# Reading an Antibody Interface on a Bacterial Nucleotidyltransferase Domain

The target is a nucleotidyltransferase domain-containing protein from bacteria, possibly one domain of a longer chain.

Target sequence: MDLKQRPKRGTFMCSKSNLNDLLSEVAQYAQEYFGSSLDAVILYGSYARGDADDESDVDIMLLIKRSAEELAAQRKVWTKFGTALDLKYNVFTSFWLQDADTFYSWKDVMPFFNNIIKEGVRIRV

Starting antibody, heavy and light variable domains, each numbered sequentially: VH: EVQLQESGAELMKPGASVKISCKATGYTFKSNEVEWIKQRPGHSLEWIGEIFLARDMLYYNEKVKGKVTFTADASSNTAYMQLSSLTSEDSAVYYCARDNSRSTYWGQGTTLTVSS VL: DIELTQSPATLSVTPGDSVSLSCRASQSVIYFLHWYQQKSHESPRLLIKYSSDLISGIPSRFSGSGSGTDFTLSINSVETEDFGVYFCQQAYGTPDTFGGGTKLDIK

A model of the two together, with the target as the first chain:
Amino acid sequence: MDLKQRPKRGTFMCSKSNLNDLLSEVAQYAQEYFGSSLDAVILYGSYARGDADDESDVDIMLLIKRSAEELAAQRKVWTKFGTALDLKYNVFTSFWLQDADTFYSWKDVMPFFNNIIKEGVRIRV
Amino acid sequence: EVQLQESGAELMKPGASVKISCKATGYTFKSNEVEWIKQRPGHSLEWIGEIFLARDMLYYNEKVKGKVTFTADASSNTAYMQLSSLTSEDSAVYYCARDNSRSTYWGQGTTLTVSS
Amino acid sequence: DIELTQSPATLSVTPGDSVSLSCRASQSVIYFLHWYQQKSHESPRLLIKYSSDLISGIPSRFSGSGSGTDFTLSINSVETEDFGVYFCQQAYGTPDTFGGGTKLDIK
């Protein structure tokens, strides 16, 4: 991340126990919000690899059986939820809402999706 | 304690532009989010949009696209809403609001009157 | 946009009465519905978050219930300070939307 263009966030690296609590809260909220449309909740990035630091985002992908257009209209709600988690856990969460059809169609071709497959940690829902 | 102080009442002519400010005290930069809500006399509340400053994200109600612009000054904890090309339909009280884990805090409201 | 329909538009009661105010959504908002009170010349005040979560500092005579499309705000034993207008707000879809309000008047 280019810290020159971004203000210092004052966040701290999330402990393993707090990370588990945060991810449980995310999984419960996603199940309530998306219901049967929820395909997966996936931790990725540095926390999934085990090399996170104080400036690392908690990167979370939600795979959802809804259209990309519908998910775009739902991004504000998830931005707001992320802000609430940031305050509670003193971290910076980053949510990626992904339509499941596109993900599975391109997972072997797009480097980003391929990295999710290789390094992601699926969270039980 | 979170407090939101809005700029004072405005009397404007049609076609003009106005910039309403919302100064916040009692919160950190990473929790710096501001909602803007419009209330015309005798009408319900209308969500205008929301600013997530720590995330560089802005969300506008589609109905106000092209009329409303959000800006902010993080060093002074102040959010701004500019309304352009004013008409009588823009006459309303404009609130800024901020949500936290315990409650939603509201500014006192800015009354905008647009008259010919 | 998700439309919220509040009923009744006006409710006239005597202090001590118990009342229920209705909010119906045009599509499911799950439990992402909030209740506000607005008194004359004041900013709105949040009462209930997520259908049923009473905000700290709000009297326990206020309660909320419902999910999906039908929601209720209940006030047990109305007090004189409770008169005003009550709005519901959905925060499930974008844009957020508000109901038209229910005015609670003294009889």
């Amino acid at each position: 991340m280019d810290l020159k263009q971004r203000p210092k966030r004052g966040t701290f690296m999330c402990s393993k126990s707090n990370l588990n609590d945060l991810l449980s809260e995310v999984a419960q909220y996603a199940q309530e919000y998306f219901g049967s449309s929820l395909d997966a909740v996936i931790l990725y990035g540095s926390y999934a690899r085990g090399d996170a630091d104080d400036e690392s985002d908690v990167d979370i992908m939600l795979l959802i059986k809804r259209s990309a257009e519908e998910l775009a209209a739902q991004r504000k709600v998830w931005t707001k939820f992320g802000t609430a988690l940031d305050l509670k856990y003193n971290v910076f969460t980053s949510f990626w809402l992904q339509d499941a059809d596109t993900f599975y169609s391109w997972k072997d071709v797009m480097p980003f999706f391929n990295n999710i497959i290789k390094e992601g940690v699926r969270i039980r829902v | 304690e979170v407090q939101l102080q809005e700029s004072g009442a405005e009397l404007m002519k049609p076609g003009a532009s106005v910039k309403i400010s919302c100064k916040a005290t009692g919160y950190t930069f990473k929790s710096n989010e501001v909602e803007w809500i419009k209330q015309r006399p005798g009408h319900s509340l209308e969500w205008i949009g929301e600013i997530f400053l720590a995330r560089d994200m802005l969300y506008y109600n589609e109905k106000v696209k092209g009329k409303v612009t959000f800006t902010a000054d993080a060093s002074s904890n102040t959010a701004y809403m500019q309304l352009s090309s004013l008409t009588s339909e823009d006459s309303a009280v404009y609130y800024c609001a901020r949500d936290n884990s315990r409650s939603t805090y509201w500014g006192q409201g800015t009354t905008l009157t647009v008259s010919s | 946009d998700i439309e919220l329909t509040q009923s009744p538009a006006t409710l006239s009661v005597t202090p001590g009465d118990s009342v229920s105010l209705s909010c119906r959504a045009s599509q499911s908002v799950i439990y992402f519905l909030h209740w506000y009170q607005q008194k004359s010349h004041e900013s709105p005040r949040l009462l209930i978050k997520y259908s049923s979560d009473l905000i700290s500092g709000i009297p326990s005579r206020f309660s909320g219930s419902g999910s999906g499309t039908d929601f209720t705000l209940s006030i047990n034993s109305v007090e004189t300070e409770d008169f005003g207008v009550y709005f519901c707000q959905q925060a499930y879809g974008t844009p957020d939307t508000f109901g038209g309000g229910t005015k609670l008047d003294i009889k």

Both the structures and the verdicts on binding below are computed; nothing here has been measured at the bench.

## CDR-H1 and the light-chain loops

In round 1, what happens when heavy K30S in CDR-H1 is combined with light F32M in CDR-L1 and light D96Y in CDR-L3?

Result: a large predicted loss, so the starting design remains the incumbent. There, heavy K30 hydrogen-bonds to target N90 and to the backbone of target D86, light F32 lies against target Y29 and Y33, and light D96 forms a salt bridge with target K76. The triple mutant has no reliable modelled pose, so its new contacts can't be read. One likely factor is that tyrosine at light 96 has no negative charge to offer K76, though the three mutations can't be separated.

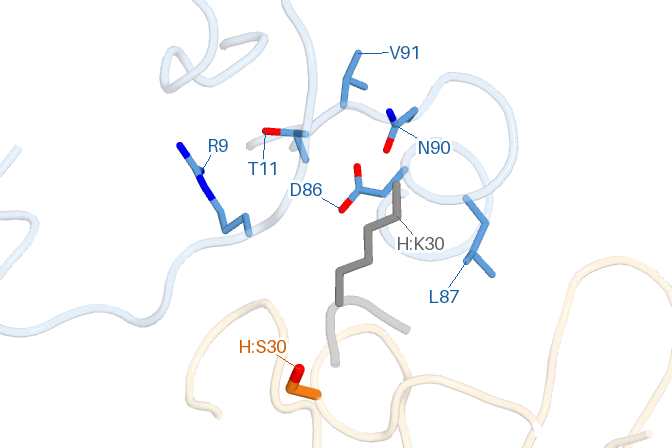
Heavy K30S, old side chain gray and new one orange, laid onto the earlier design's pose near target residues D86, L87 and N90 in blue. Dashes in these pictures mark polar contacts in a single prediction; only those that persist from model to model count as bonds in the text.

## The middle of CDR-H2

In round 2, can two polar contacts in CDR-H2 be traded for greasier ones, with heavy E50L and Y59F?

Result: essentially no predicted change, and the incumbent stays. Heavy E50 has salt bridges with target K76 and K80, while L50 only rests against K76. Heavy Y59 touches target R75, K76 and T79 and hydrogen-bonds to T79; F59 keeps R75 and K76 but loses T79. Nearby, heavy F52 and R55 also give up some contacts. On this evidence the pair should cost something, so the contacts don't explain the level result.

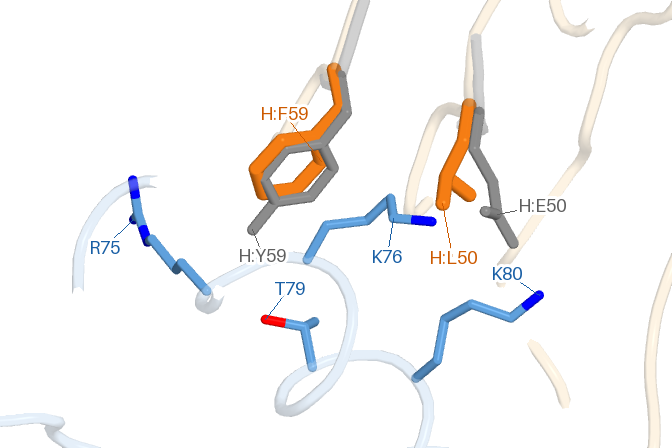
Heavy E50L and Y59F beside target residues R75, K76, T79 and K80.

In round 3, how does the interface take three new acids: heavy A54D and Y59E in CDR-H2, and light Y92D in CDR-L3?

Result: binding is predicted to weaken greatly, and the incumbent stays. Heavy A54 has only a faint contact with target F92, and heavy Y59 has the contacts described above. Light Y92 stacks on target Y33, hydrogen-bonds to it through both backbone and side chain, and reaches target R66. The mutant has no dependable pose. Aspartate at light 92 lacks the aromatic ring that covers Y33, which may contribute, but any of the three could be responsible.

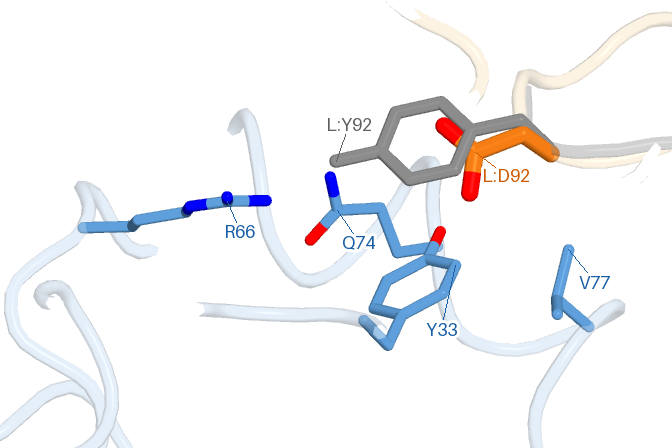
Light Y92D laid onto the earlier design's pose, with target residues Y33, R66, Q74 and V77.

## Light Y92 and the heavy-chain loops

In round 4, what do heavy F29M and S31K, both in CDR-H1, do alongside light Y92F, which removes only a hydroxyl?

Result: a predicted loss, so the incumbent stays. Light F92 keeps its ring on target Y33 and its own backbone hydrogen bond there, but its side chain no longer bonds to the Y33 backbone or to R66. That fits the missing hydroxyl, a plausible part of the cost. Heavy M29 loses a slight contact with target P7, and heavy K31 swaps steady contact with target L87 for fleeting ones around it. Light I30 gains contact with Y33, while light T94 loses K76. The blame can't be divided.

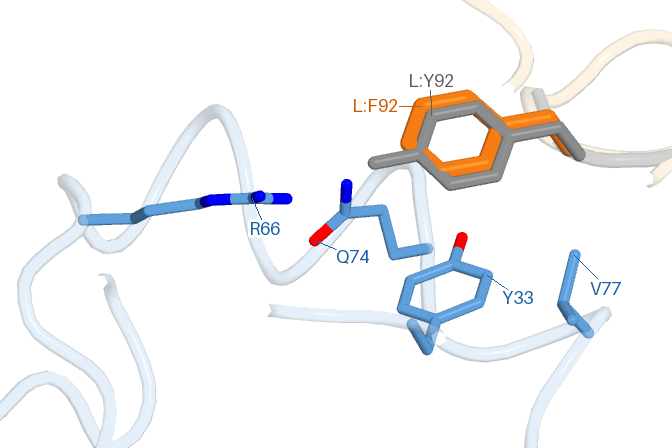
Light Y92F beside target residues Y33, R66, Q74 and V77.

In round 5, what if charge is added across the heavy chain, with S31D in CDR-H1 and A54R and M57E in CDR-H2?

Result: a predicted gain, and all three mutations carry forward in a new incumbent. Heavy R54 replaces a faint touch on target F92 with fuller contact, a salt bridge to target D86 and a hydrogen bond to the backbone of V91. Heavy E57 exchanges M57's contact with target T79 for a hydrogen bond, and heavy D31 still meets L87. Heavy R55 gains contact with G82, while heavy D99 loses its contact with K80. Arginine's positive charge suits D86, which probably helps, but the credit belongs to the trio.

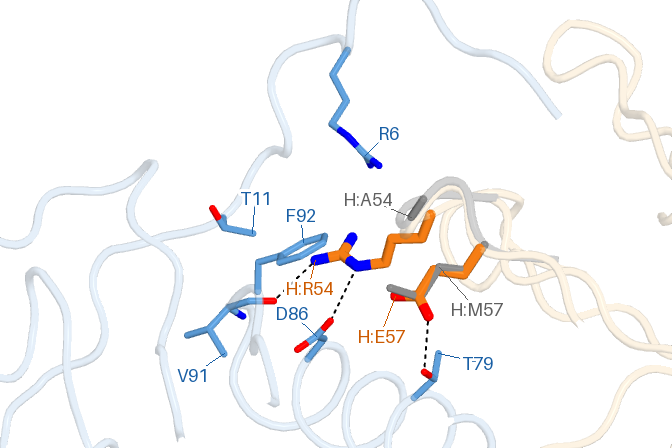
Heavy A54R and M57E among target residues R6, T11, T79, D86, V91 and F92.

In round 6, how does the new incumbent respond to heavy D31A in CDR-H1, heavy D56G in CDR-H2 and, once more, light Y92F?

Result: binding is predicted to weaken, and the incumbent stays. Heavy A31 still touches target L87, and heavy G56 gains only a slight contact with target L3, where the aspartate had nothing lasting. Heavy I51 and L58 also pick up L3. The clearest loss is at light 92, where phenylalanine stays on Y33 but gives up the hydrogen bond to R66. The missing hydroxyl is again a reasonable suspect, though not an isolated one.

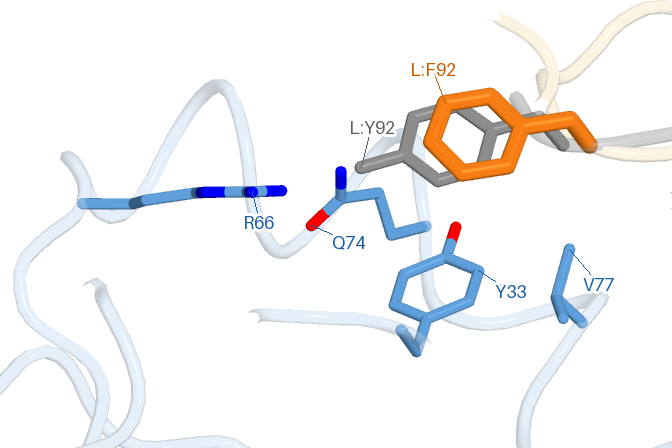
Light Y92F in the newer design, with target residues Y33, R66, Q74 and V77.

## The tip of CDR-H2 and its neighbors

In round 7, does it matter which positive side chain sits at heavy 55? The mutations are heavy R55K in CDR-H2 and light G93V in CDR-L3.

Result: the pair is predicted to strengthen binding, and both mutations enter the incumbent. Heavy K55 keeps the salt bridge with target D86, the contacts with G82 and F92, and the hydrogen bonds to T93. It gives up those to T83 and the G82 backbone, and gains contact with T79. Light V93 settles against target A73, which glycine only grazed, while heavy E33 loses its salt bridge with K80. Lysine preserves the positive charge facing D86, which may be why the swap is tolerated; it doesn't explain why the pair does better.

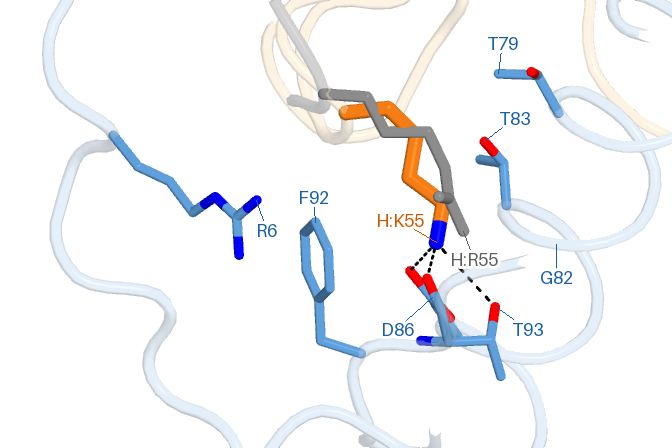
Heavy R55K beside target residues T79, G82, T83, D86, F92 and T93.

In round 8, what follows from heavy D31R in CDR-H1, heavy D99Q in CDR-H3 and light F32Y in CDR-L1?

Result: a large predicted loss; the incumbent is unchanged. In it, heavy D31 touches target L87, heavy D99 has a salt bridge with target K80, and light F32 nestles among target Y29, Y33 and V77. No trustworthy pose emerges for the mutant. Glutamine is neutral and can't replace the D99 salt bridge, a likely contributor, but the other two mutations may matter as much.

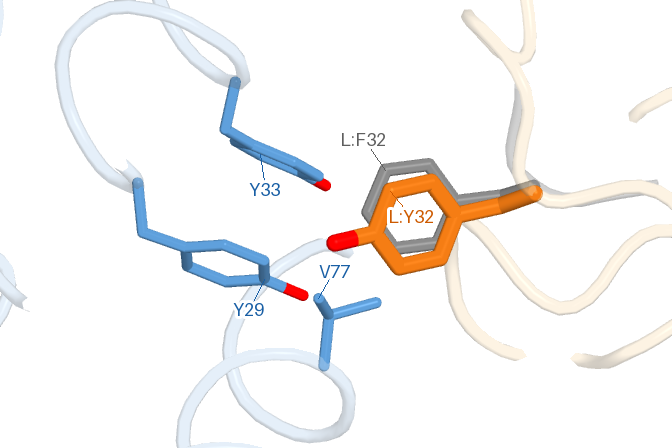
Light F32Y laid onto the earlier design's pose, with target residues Y29, Y33 and V77.

In round 9, could an acid replace the aromatic ring at heavy 52, near two target lysines? Heavy F52E in CDR-H2 comes with heavy K30Q in CDR-H1.

Result: a predicted loss, leaving the incumbent in place. Heavy F52 spreads over target K76, T79 and K80; E52 keeps only T79 and forms no salt bridge with either lysine. Heavy Q30 merely grazes target M1 and L3, where K30 had no lasting contact. Heavy R54 gains T83, but light F32 loses V77 and light V93 loses A73. The loss of phenylalanine's broad surface is the likeliest reason, with K30Q's share unknown.

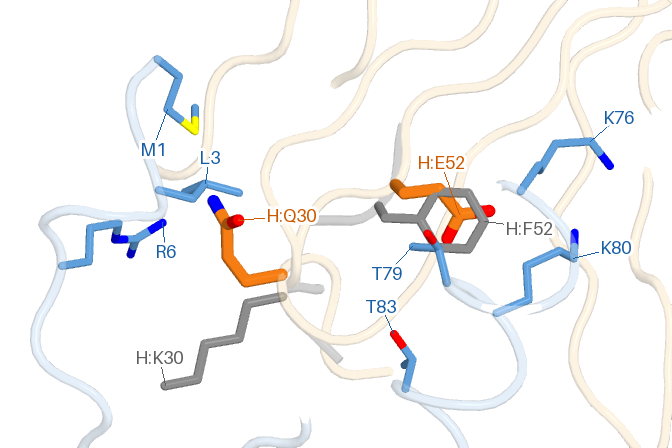
Heavy F52E and K30Q near target residues M1, L3, K76, T79 and K80.

In round 10, how much do three less engaged heavy-chain positions matter? The mutations are E33S in CDR-H1, and D56G and L58I in CDR-H2.

Result: predicted binding holds level, and the incumbent stays. Heavy E33 has only weak contact with target K80 and T83, and serine has none that lasts. Heavy D56 grazes target K4 and glycine does not, while position 58 is idle with either residue. Side chains that do little in the incumbent probably leave little to lose.

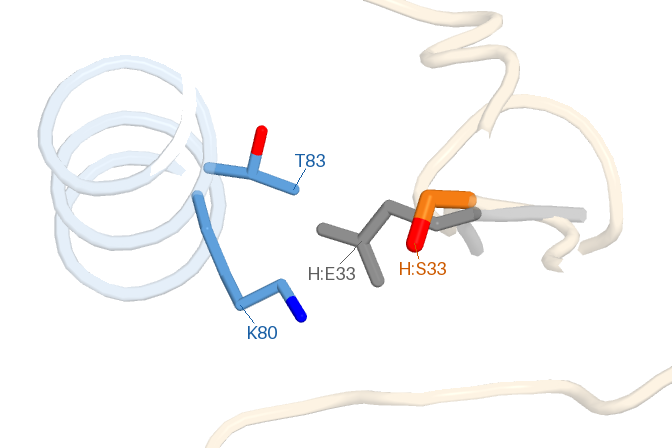
Heavy E33S beside target residues K80 and T83.

In round 11, what do heavy E57N and Y59M do to adjacent strands of contact in CDR-H2?

Result: binding is predicted to weaken greatly, so the incumbent stays. Heavy E57 has a salt bridge with target R75 and a hydrogen bond to T79; N57 only skims target M1. Heavy Y59 hydrogen-bonds to R75 and T79 and covers both along with K76, whereas M59 keeps just the contact with R75 and K76. Asparagine has no charge to pair with R75, which probably hurts, but the two losses arrive together.

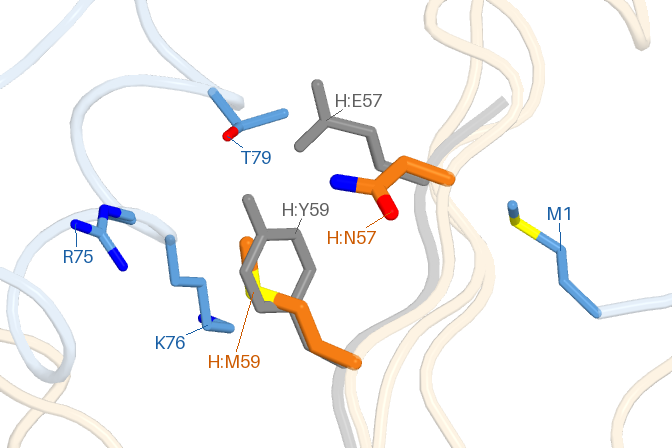
Heavy E57N and Y59M among target residues M1, R75, K76 and T79.

## CDR-L3 and its partners across the interface

In round 12, do small changes in CDR-L3 register at all? The mutations are light A91T and V93S.

Result: a predicted gain, and both mutations join the incumbent. Locally there is little to see: light T91 has the same faint contact with target V77 as alanine, and light S93 touches A73 less than valine does. The differences lie on the heavy chain, where E33 regains its salt bridge with K80, R54 meets F92 and E57 meets T79, while E50 loses its salt bridge with K80. The contacts at the mutated positions don't explain the gain.

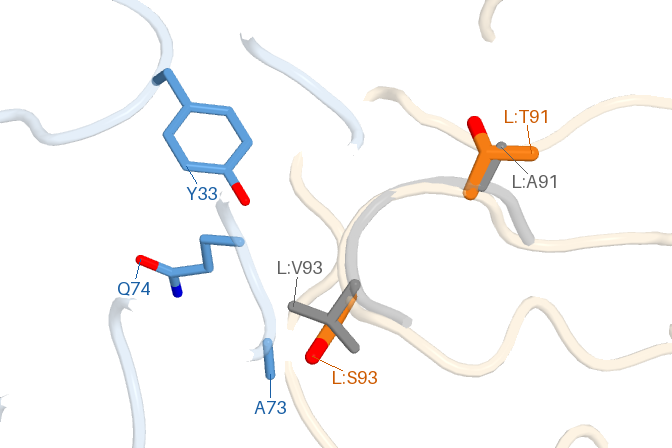
Light A91T and V93S near target residues Y33, A73 and Q74.

In round 13, what happens when heavy F52P in CDR-H2 meets light D96S in CDR-L3?

Result: a large predicted loss, and the incumbent stays. Heavy F52 covers target K76, T79 and K80, and light D96 holds its salt bridge with K76. The mutant yields no reliable pose. Serine, like the tyrosine of round 1, can't supply the charge that pairs with K76, a probable factor in both rounds, though neither tests it alone.

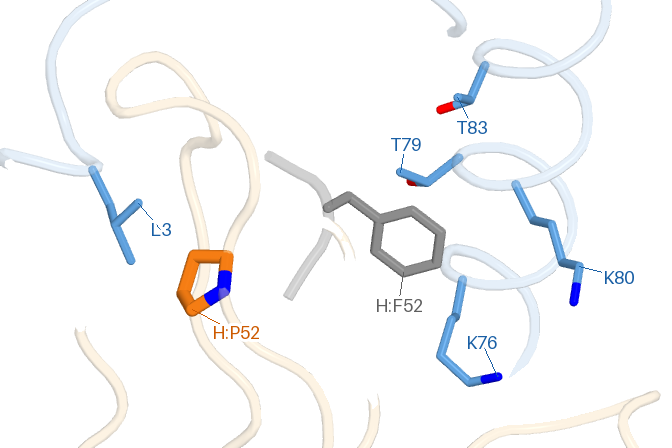
Heavy F52P laid onto the earlier design's pose, with target residues L3, K76, T79, K80 and T83.

In round 14, can heavy R54Y and Y59D, which move an aromatic ring from one part of CDR-H2 to another, serve as well?

Result: a predicted loss; the incumbent remains. Heavy Y54 does find partners: its backbone hydrogen-bonds to target R6, and its side chain bonds to D86 and touches T83 and F92. It loses the salt bridge with D86. Heavy D59 has no lasting contact, where Y59 engaged R75, K76 and T79. Heavy E35 gains salt bridges with K76 and K80, while W47, E50 and F52 all lose K76. Aspartate is probably too small to replace tyrosine's reach, but R54Y may share the cost.

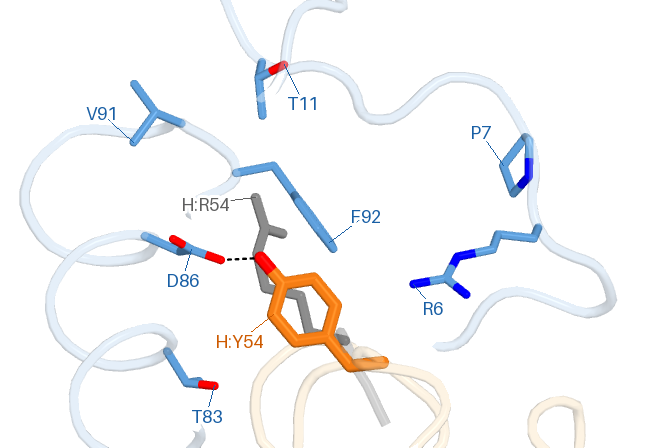
Heavy R54Y among target residues R6, T83, D86, V91 and F92.

In round 15, how do heavy Y59W in CDR-H2 and light Y92G and S93L in CDR-L3 fare together?

Result: binding is predicted to weaken, and the incumbent stays. Heavy W59 still covers target R75 and K76 but loses T79. Light G92 keeps only slight contacts around Y33, without the hydrogen bond to R66, while light L93 gains A73 and Q74. Heavy R54 trades F92 for L87, and light F32 loses Y29. Glycine has no side chain to cover Y33, the most evident weakness, though not an isolated one.

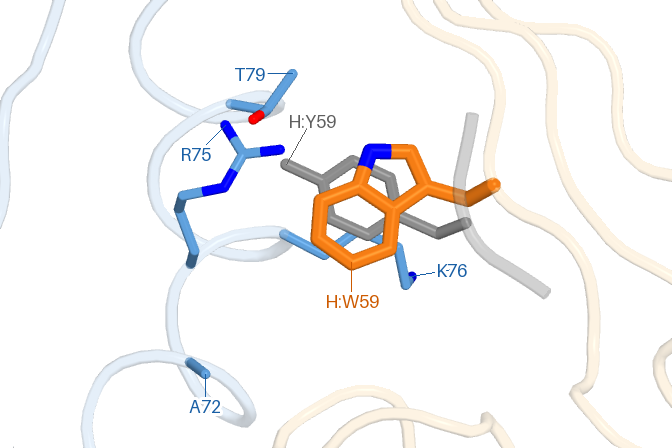
Heavy Y59W beside target residues R75, K76 and T79.

## The whole interface

The best design overall is the incumbent from round 12. It carries heavy S31D, A54R, R55K and M57E with light G93S and A91T, and is predicted to bind far more strongly than the start.

Final design, heavy and light: VH: EVQLQESGAELMKPGASVKISCKATGYTFKDNEVEWIKQRPGHSLEWIGEIFLRKDELYYNEKVKGKVTFTADASSNTAYMQLSSLTSEDSAVYYCARDNSRSTYWGQGTTLTVSS VL: DIELTQSPATLSVTPGDSVSLSCRASQSVIYFLHWYQQKSHESPRLLIKYSSDLISGIPSRFSGSGSGTDFTLSINSVETEDFGVYFCQQTYSTPDTFGGGTKLDIK

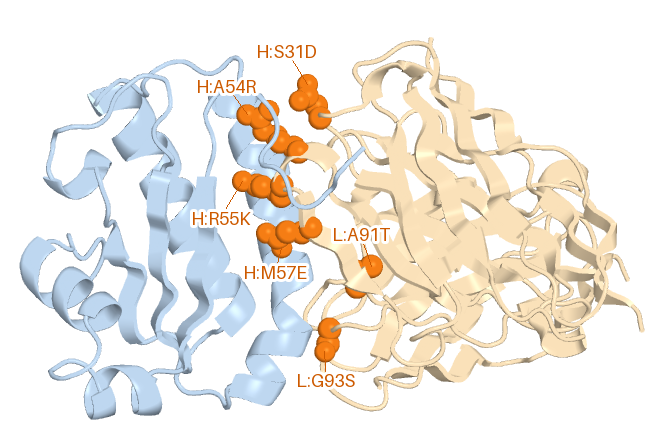
The whole final complex, target pale blue and binder pale orange, with side chains that differ from the start as orange spheres.

## What this target wants from a binder

The predictions favor matching charge to two parts of the target. Near K76 and K80 they favor acids, above all light D96 and heavy D99, whose neutral replacements all appear in large predicted losses. Heavy E50 and E33 also face these lysines, yet each was replaced within a group that held level, so they look less critical. Around D86, positive side chains at heavy 54 and 55 are favored. At heavy 57, glutamate suits R75 and T79.

Aromatic residues do the rest. Heavy F52 covers the K76 to K80 stretch, and both glutamate and proline there coincide with losses. Light F32 sits among Y29, Y33 and V77, and neither methionine nor tyrosine keeps pace. Light Y92 wants both its ring on Y33 and its hydroxyl near R66: phenylalanine, aspartate and glycine all appear in losing groups. Heavy Y59 is similar but less clear, since phenylalanine held level beside E50L while glutamate, methionine, aspartate and tryptophan came with losses.

What to avoid, then, is neutralizing the acids that face K76 and K80, shrinking the aromatic side chains, or placing lysine or arginine at heavy 31. Light 93 seems to accept small residues, while leucine appears only in a losing group. Most of these mutations were tested in company, so each lesson is a lead worth testing singly.